Client: The target is N-acetylmuramoyl-L-alanine amidase from Prevotellaceae: MKTLLPMKDVQFLVLHCSATRVGQKVTVKDIDRWHRARGWSGGCGYHWVVLQDGTIQAGRPEALAGSHVRHYNQHTIGICYVGGINEKGQYADTRTPAQKAALHFLLKDLKESYPKAKICGHRDFPNVRKLCPCFDAAKEYADLNALSPE

My starting minibinder is: MDIDKLSPEELRKKQIKGIIESTFSKEEKKEMKKWLDEFVEKTKNLKSSEEIDKILESYLKKVKDKNFARQFKLIAGFISLIRGIELKAKFNQ

Here is the predicted structure of the unmutated complex.
Amino acid sequence: MKTLLPMKDVQFLVLHCSATRVGQKVTVKDIDRWHRARGWSGGCGYHWVVLQDGTIQAGRPEALAGSHVRHYNQHTIGICYVGGINEKGQYADTRTPAQKAALHFLLKDLKESYPKAKICGHRDFPNVRKLCPCFDAAKEYADLNALSPE
Amino acid sequence: MDIDKLSPEELRKKQIKGIIESTFSKEEKKEMKKWLDEFVEKTKNLKSSEEIDKILESYLKKVKDKNFARQFKLIAGFISLIRGIELKAKFNQ
Repeated sequence: MKTLLPMKDVQFLVLHCSATRVGQKVTVKDIDRWHRARGWSGGCGYHWVVLQDGTIQAGRPEALAGSHVRHYNQHTIGICYVGGINEKGQYADTRTPAQKAALHFLLKDLKESYPKAKICGHRDFPNVRKLCPCFDAAKEYADLNALSPE
Repeated sequence: MDIDKLSPEELRKKQIKGIIESTFSKEEKKEMKKWLDEFVEKTKNLKSSEEIDKILESYLKKVKDKNFARQFKLIAGFISLIRGIELKAKFNQ
């Protein structure tokens, strides 16, 4: 409990991938277990998880900071799609059509709650060398970002 | 994995199920289903998104927990989309 910080003002909606292979069954409960095994007592570090079939699962409560972007967790909502590694074992944009639809729907709803927040990818943050989320989220969701005031 | 040639209706039903099943508390699942059943009963004969939005907003005002409110709103939205009606209700800020 003491390890979970409250959310402050949400400045970004951040896309992640789980870095798991296409076809691997992964749910929010699996991610919660994996994150706890890493010593993260808060469990799942993402706020939302989107499965390969488009299922949307709740992770960490939005009132609490996630564990998904070092130094920015109190100002970001984390959204993770299951995937990111293709059949050849390479990092890739493995989003299914169902995931693309679910992500757009979820991000649109989140933008209504956090109209000033910008949608971006994990790799768009300083000092992140990962390919996560394996696509250009800011470009993909430019239509939703254009709705932001300012 | 099966690739998803899911119809929009099938996708929405899966999204509803996923949100309900990912709730960690058995009490929250029961409360969510109770509220959803009530919402559906009150809105089933309405065709106006404005009328349905008013009802949804009244429920959202009663919710103390922000995560429950988002889950409820998302599910209500999916149910209405199955009927071809897009809702625009807002959370209390």

Consultant: Every structure and outcome here is a computed prediction, with no experiment to confirm it.

Client: Does R70K make the binder bind the target better?

Consultant: No, it is predicted to bind far worse. The binder's Arg70, on helix 4, forms salt bridges with the target's Glu62 and Asp109, hydrogen-bonds to Ser113 and lies against Trp48 and Leu110. The lysine variant cannot be placed reliably. Lysine keeps the charge, but its single amine probably cannot span as many partners as arginine's broad guanidinium group.

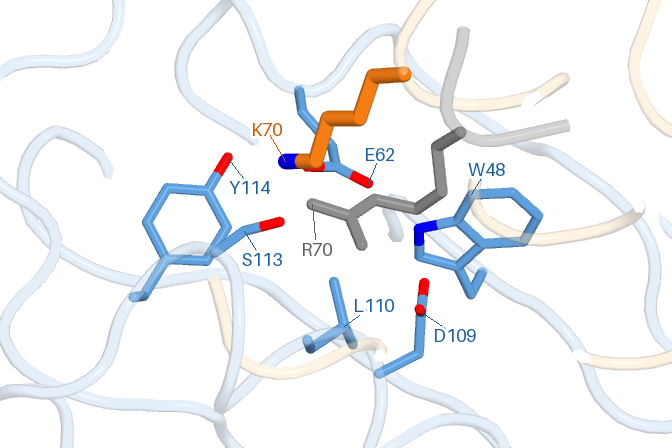
R70K overlaid on the earlier pose, with the old side chain gray, the new one orange and target residues, including Glu62 and Asp109, blue. Throughout, dashed lines are the polar contacts of just the one model drawn; the description keeps to bonds found in a majority of the models.

Client: I need a binder at least as good as the running best. Does F78L clear that bar?

Consultant: Yes, it surpasses it in the predictions and becomes the running best. On helix 4, Phe78 touches the target's Ile56 and Phe105, while leucine keeps only Phe105. Contacts also disappear elsewhere, so they don't explain the gain.

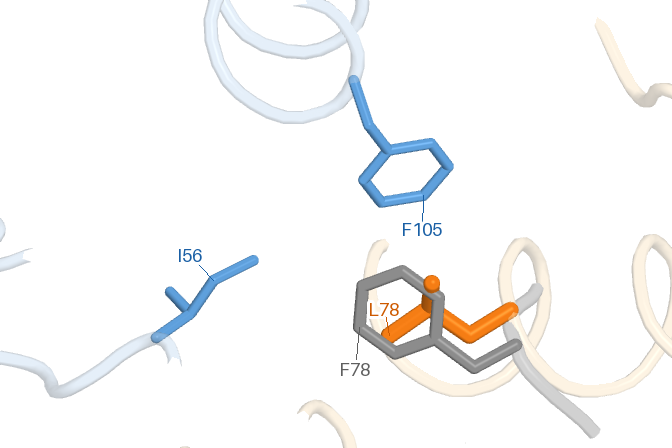
F78L beside target Ile56 and Phe105.

Client: Does G77K make this binder stickier?

Consultant: Yes, it is modelled as far stickier, and it carries forward. Gly77, also on helix 4, only grazes the target's Phe105. Lysine rests against that ring and forms salt bridges with the target's Asp109 and Glu112. Its hydrocarbon stem and positive tip seem to suit a spot where a hydrophobic surface meets an acidic one.

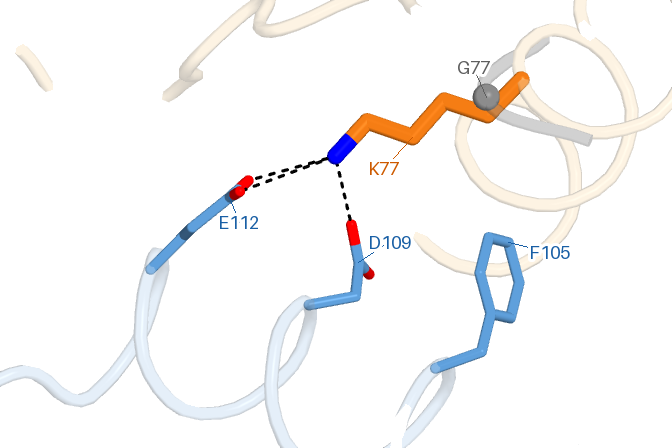
G77K with target Phe105, Asp109 and Glu112.

Client: Is the A89V variant a stronger binder?

Consultant: No, it is predicted to be weaker and is set aside. In the binder's C-terminal loop, alanine and valine both just brush the target's Glu112, leaving no clear reason for the loss.

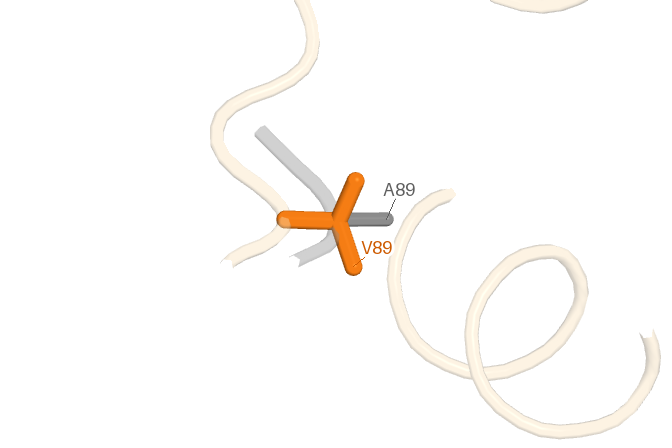
A89V, with no target residue near enough to show.

Client: Does I3L+I19K+K73M+L81I improve binding?

Consultant: No, computed binding is far worse, with no dependable placement. Beforehand, the binder's Ile3 touches the target's Gln52, Asp53 and Thr96, its Lys73 pairs with target Asp109 and Glu112, and its Leu81 meets target Phe105. Ile19, on helix 1, sits against the target's Ile56 and shares a backbone hydrogen bond with it. A charge in that hydrophobic contact could be costly, but no substitution is isolated here.

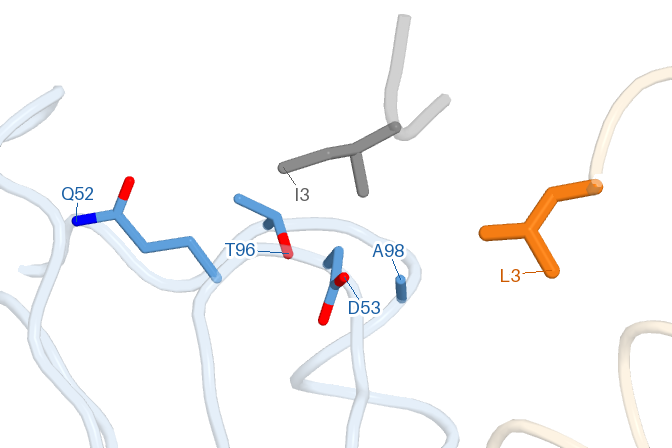
I3L overlaid on the earlier pose, near target Gln52, Asp53 and Thr96.

Client: Does K73M alone at least match the running best?

Consultant: Yes, it is predicted to surpass it, and it is kept. On helix 4, methionine gives up lysine's salt bridges to the target's Asp109 and Glu112, and only skims Asp109 and Ser113. With the binder's Arg70 and Lys77 already serving that acidic patch, removing a crowded positive charge may help. Elsewhere, contacts shift both ways: binder Lys88 gains target Glu112, for example, while Arg70 loses target Trp48 and Ser113.

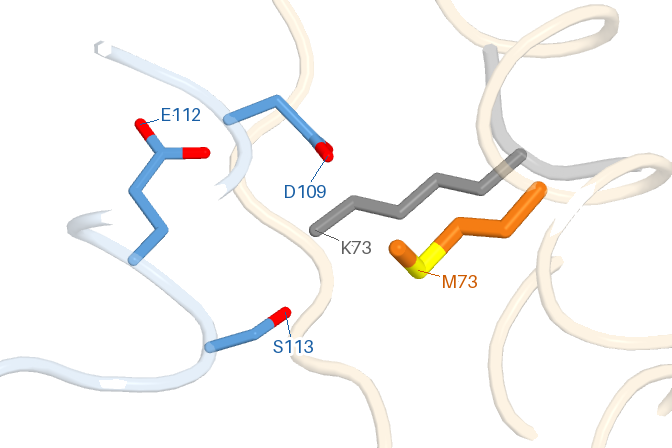
K73M with target Asp109, Glu112 and Ser113.

Client: Does D53E+A89V make it stickier?

Consultant: Yes, it is stickier in the model, so both substitutions stay. The binder's own residue 53, on helix 3, has no lasting target contact in either form, and Val89 adds only a faint touch on the target's Ser113. A89V alone hurts an earlier design, so either Glu53 or the changed background may matter; the contacts don't settle it.

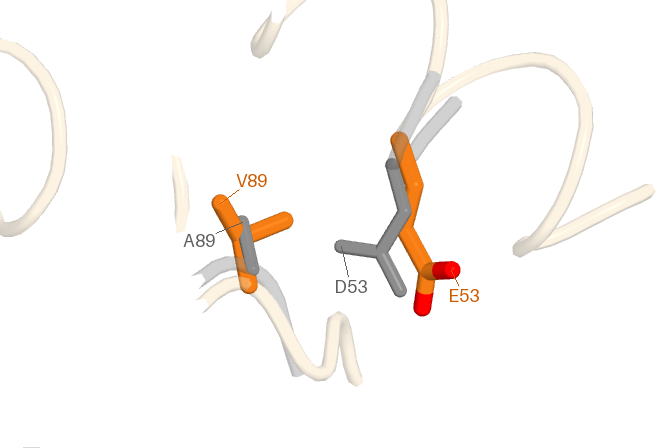
D53E+A89V, with no target residue near enough to show.

Client: Is G18V+L74M+L78E+F91Y a stronger binder?

Consultant: No, it is predicted to be much weaker, and its position on the target is uncertain. In the running best, Leu74 on helix 4 nestles among the target's Trp48, Phe105, Leu106 and Asp109, and Leu78 also meets Phe105. Binder Gly18 skims target residues 55 to 57, while Phe91's backbone bonds to target Ser113. Glutamate on a hydrophobic patch and added bulk at 18 are both plausible causes.

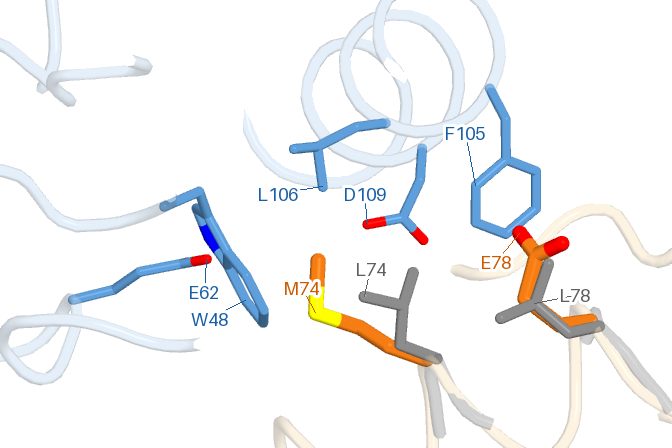
L74M and L78E overlaid on the earlier pose, near target Trp48, Phe105 and Leu106.

Client: Does R70K+L74N+V89I+F91Y bind the target better?

Consultant: No, predicted binding falls sharply, and no trustworthy arrangement emerges. The design repeats R70K, damaging by itself earlier, at the residue bridging the target's Glu62 and Asp109. It also puts polar asparagine where Leu74 meets the target's aromatic rings. Either could outweigh the two conservative loop substitutions.

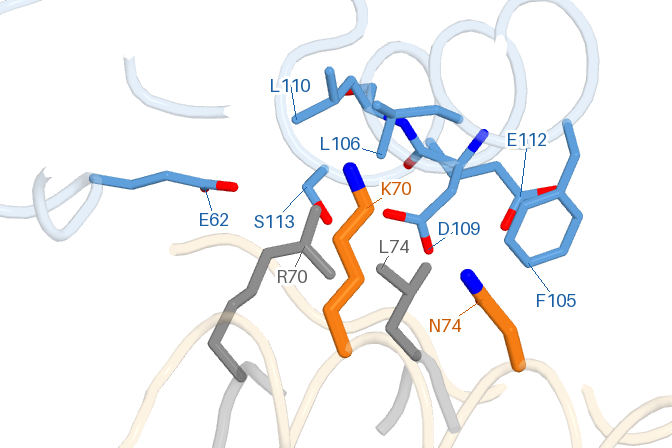
L74N and R70K overlaid on the earlier pose, near target Glu62, Phe105 and Asp109.

Client: Is K30E at least as good as the running best?

Consultant: Yes, it about matches it in the predictions, though it doesn't replace it. Residue 30, on binder helix 2, has no stable target contact with either charge, which probably explains the tolerance.

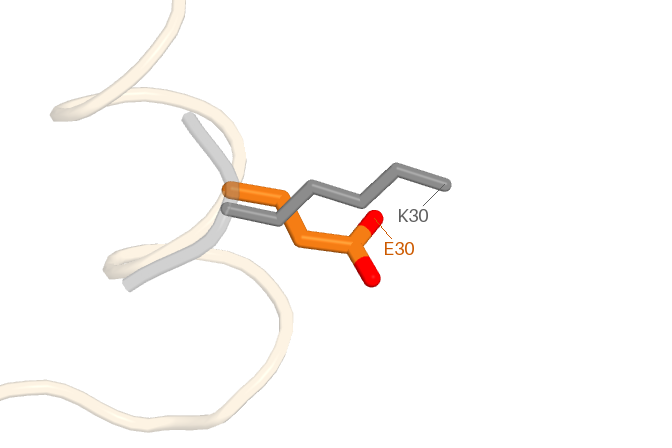
K30E, with no target residue near enough to show.

Client: Does T23G+W35L+Q71R+V89I make the binder stickier?

Consultant: Yes, it is computed to be stickier, and all four carry forward. On helix 4, Gln71 hardly reaches the target's Trp48 and Ala58, whereas arginine lies against Ala58 and hydrogen-bonds to the backbone of Gly59. Binder Ile89 gains a backbone hydrogen bond to target Glu112. Gly23 loosens helix 1's contact with Ala58, perhaps making room for arginine, and residue 35 on helix 2 stays off the interface. The new bonds may help, but the credit belongs to the set.

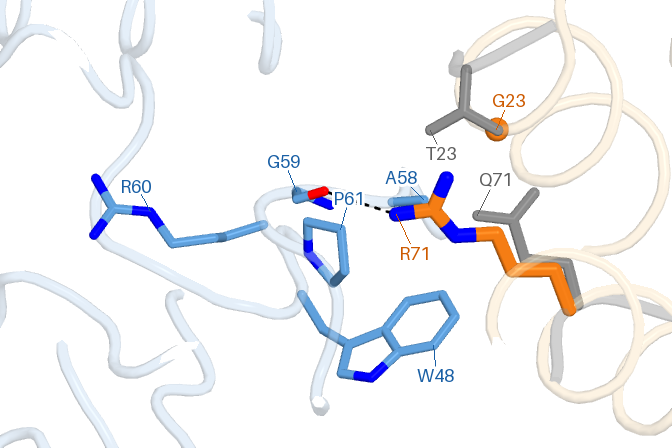
Q71R and T23G with target Trp48, Ala58 and Gly59.

Client: Is R12Y+Q15A+R70H+Q93R stronger?

Consultant: No, it is modelled as far weaker. Binder His70 offers hydrogen bonds to the target's Glu62 and Asp109 in place of salt bridges. Arg93, at the binder's end, now pairs with those acids, but nearby Lys88 and Ile89 lose their hold on target Glu112. On helix 1, Tyr12 has no lasting contact and Ala15 still meets target Ile56. Losing Arg70 is the likeliest cause, though this design doesn't isolate it.

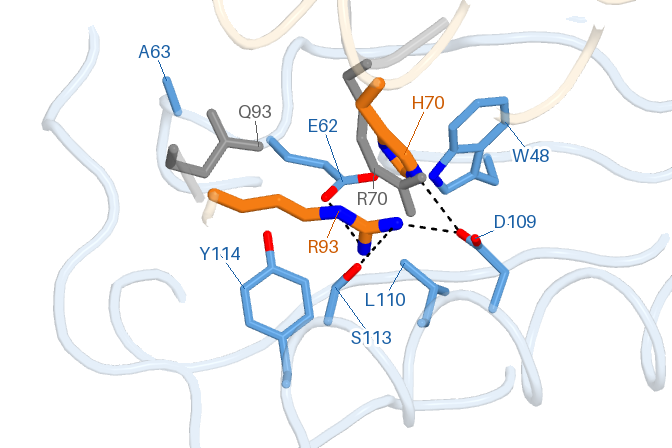
Q93R and R70H with target Glu62, Asp109, Ser113 and Tyr114.

Client: Does I3L alone make binding better?

Consultant: No, predicted binding stays about the same, so Ile3 remains. In the binder's N-terminal loop, isoleucine rests on the target's Asp53, while leucine only brushes Thr96. The Asp53 contact apparently contributes little.

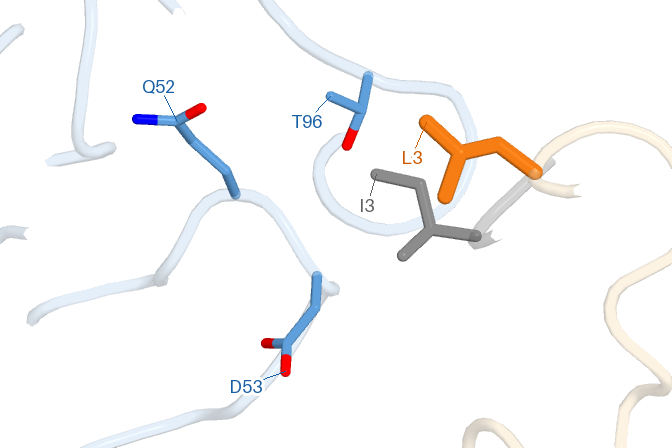
I3L with target Gln52, Asp53 and Thr96.

Client: Does E86D clear the bar set by the running best?

Consultant: Yes, it is predicted to match it, without displacing it. Either acid in this binder loop forms a salt bridge with the target's Lys108. The shorter aspartate also avoids a close approach to the target's like-charged Glu112, with no evident benefit.

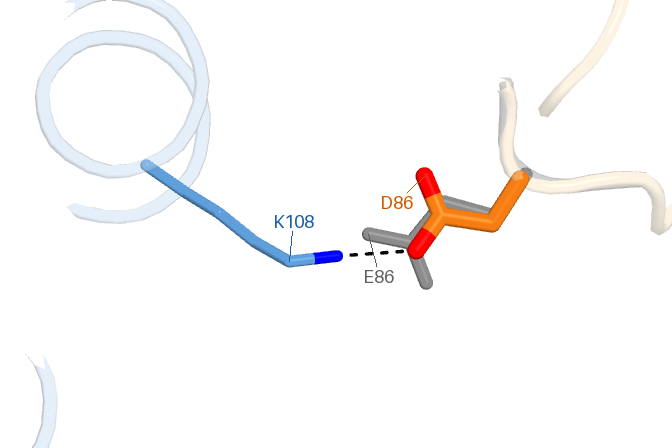
E86D beside target Lys108.

Client: Does F91P make it stickier?

Consultant: No, it is less sticky in the model. Binder Phe91 makes a backbone hydrogen bond to the target's Ser113, while proline only grazes Glu112, Ser113 and Pro115. Binder Lys90 and Gln93 lose contacts too. Proline lacks a backbone NH and restricts the chain, which may unsettle this loop.

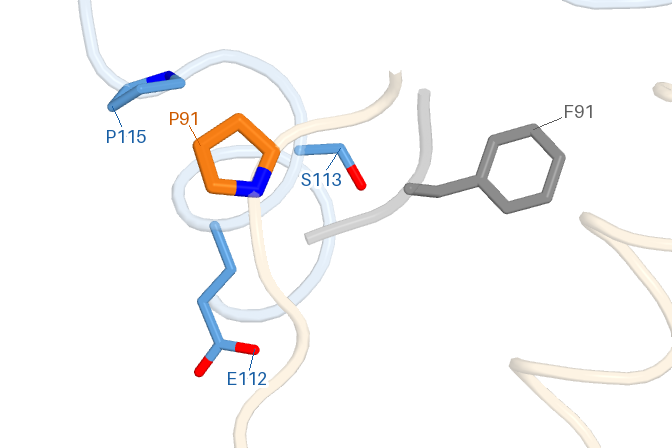
F91P with the old binder overlaid on the new pose, near target Glu112, Ser113 and Pro115.

Client: Is I3T a stronger binder?

Consultant: No, it is expected to bind about as well, and it isn't kept. Threonine, branched like isoleucine but more polar, preserves the contact with the target's Asp53.

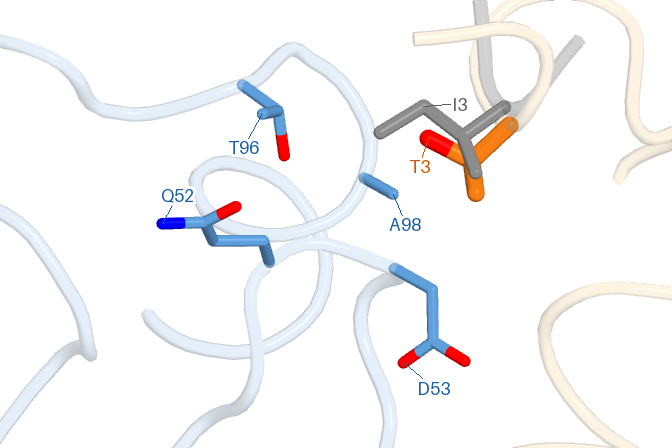
I3T with target Gln52, Asp53, Thr96 and Ala98.

Client: Does R12M improve binding?

Consultant: No, computed binding is about level, and the running best stands. Arg12 on helix 1 scarcely reaches the target's Ala101 and Phe105, and methionine makes no consistent contact, so there seems little to lose.

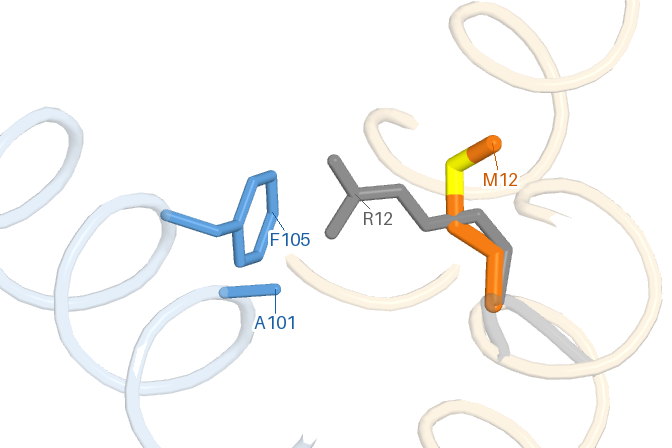
R12M with target Ala101 and Phe105.

Client: Does D4V+L74M+K77H+K90D at least equal the running best?

Consultant: No, it falls far short in the predictions. Binder His77 still touches the target's Phe105, but trades salt bridges with Asp109 and Glu112 for a hydrogen bond to Asp109. Binder Asp90 brings negative charge near Glu112 and loosens the loop's contacts. Met74 stays against the target's aromatic rings, and Val4 loses a faint touch on target Pro97. Less positive charge facing the acidic patch is a reasonable explanation, though the effects can't be separated.

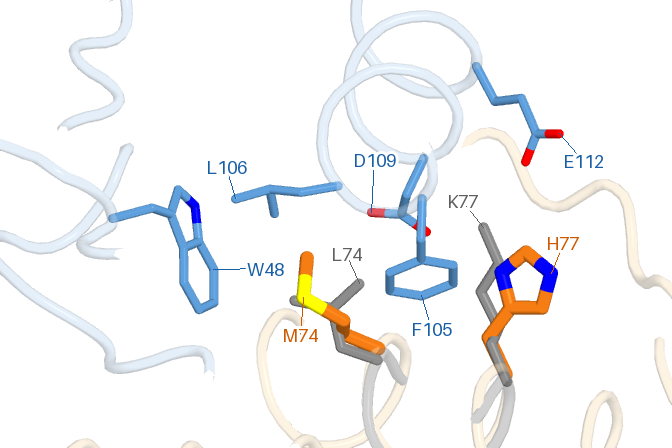
L74M and K77H with target Trp48, Phe105, Asp109 and Glu112.

Client: Which design is best overall?

Consultant: The one carrying T23G+W35L+D53E+Q71R+K73M+G77K+F78L+A89I. It is predicted to bind far better than the start, with a confidently modelled interface: MDIDKLSPEELRKKQIKGIIESGFSKEEKKEMKKLLDEFVEKTKNLKSSEEIEKILESYLKKVKDKNFARRFMLIAKLISLIRGIELKIKFNQ

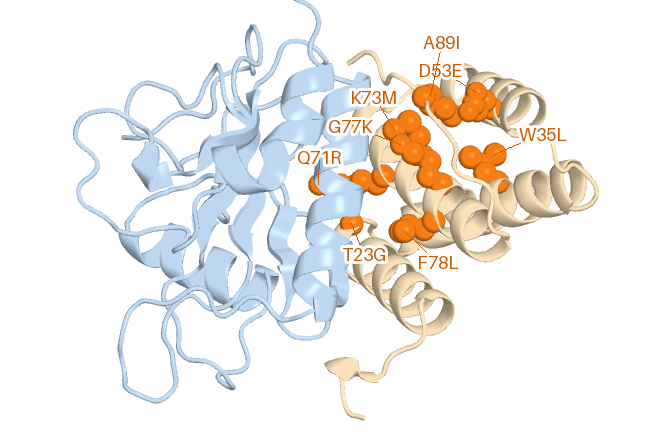
The final complex, with the target pale blue, the binder pale orange and side chains that differ from the start as orange spheres.

Client: What does this target want from a binder?

Consultant: The predictions favor a helix 4 with well-placed positive charges: Arg70 for the target's Glu62 and Asp109, and Lys77 for its Asp109 and Glu112. Placement seems to matter more than total charge, since methionine beats lysine at 73 once Lys77 is present. Alongside these, they favor leucines at 74, 78 and 81 around the target's Phe105, with Leu74 also reaching Trp48.

Support comes from binder Ile19 against target Ile56, Arg71 reaching the target's backbone, an acid at 86 facing target Lys108, and a C-terminal loop whose backbone bonds to target Glu112 and Ser113. Binder positions 3, 12 and 30 tolerate the single substitutions tried.

The predictions argue against lysine at 70 and proline at 91. Less certainly, because these appear only in combinations, they also disfavor histidine at 70 or 77 and charged or polar side chains at 19, 74 and 78.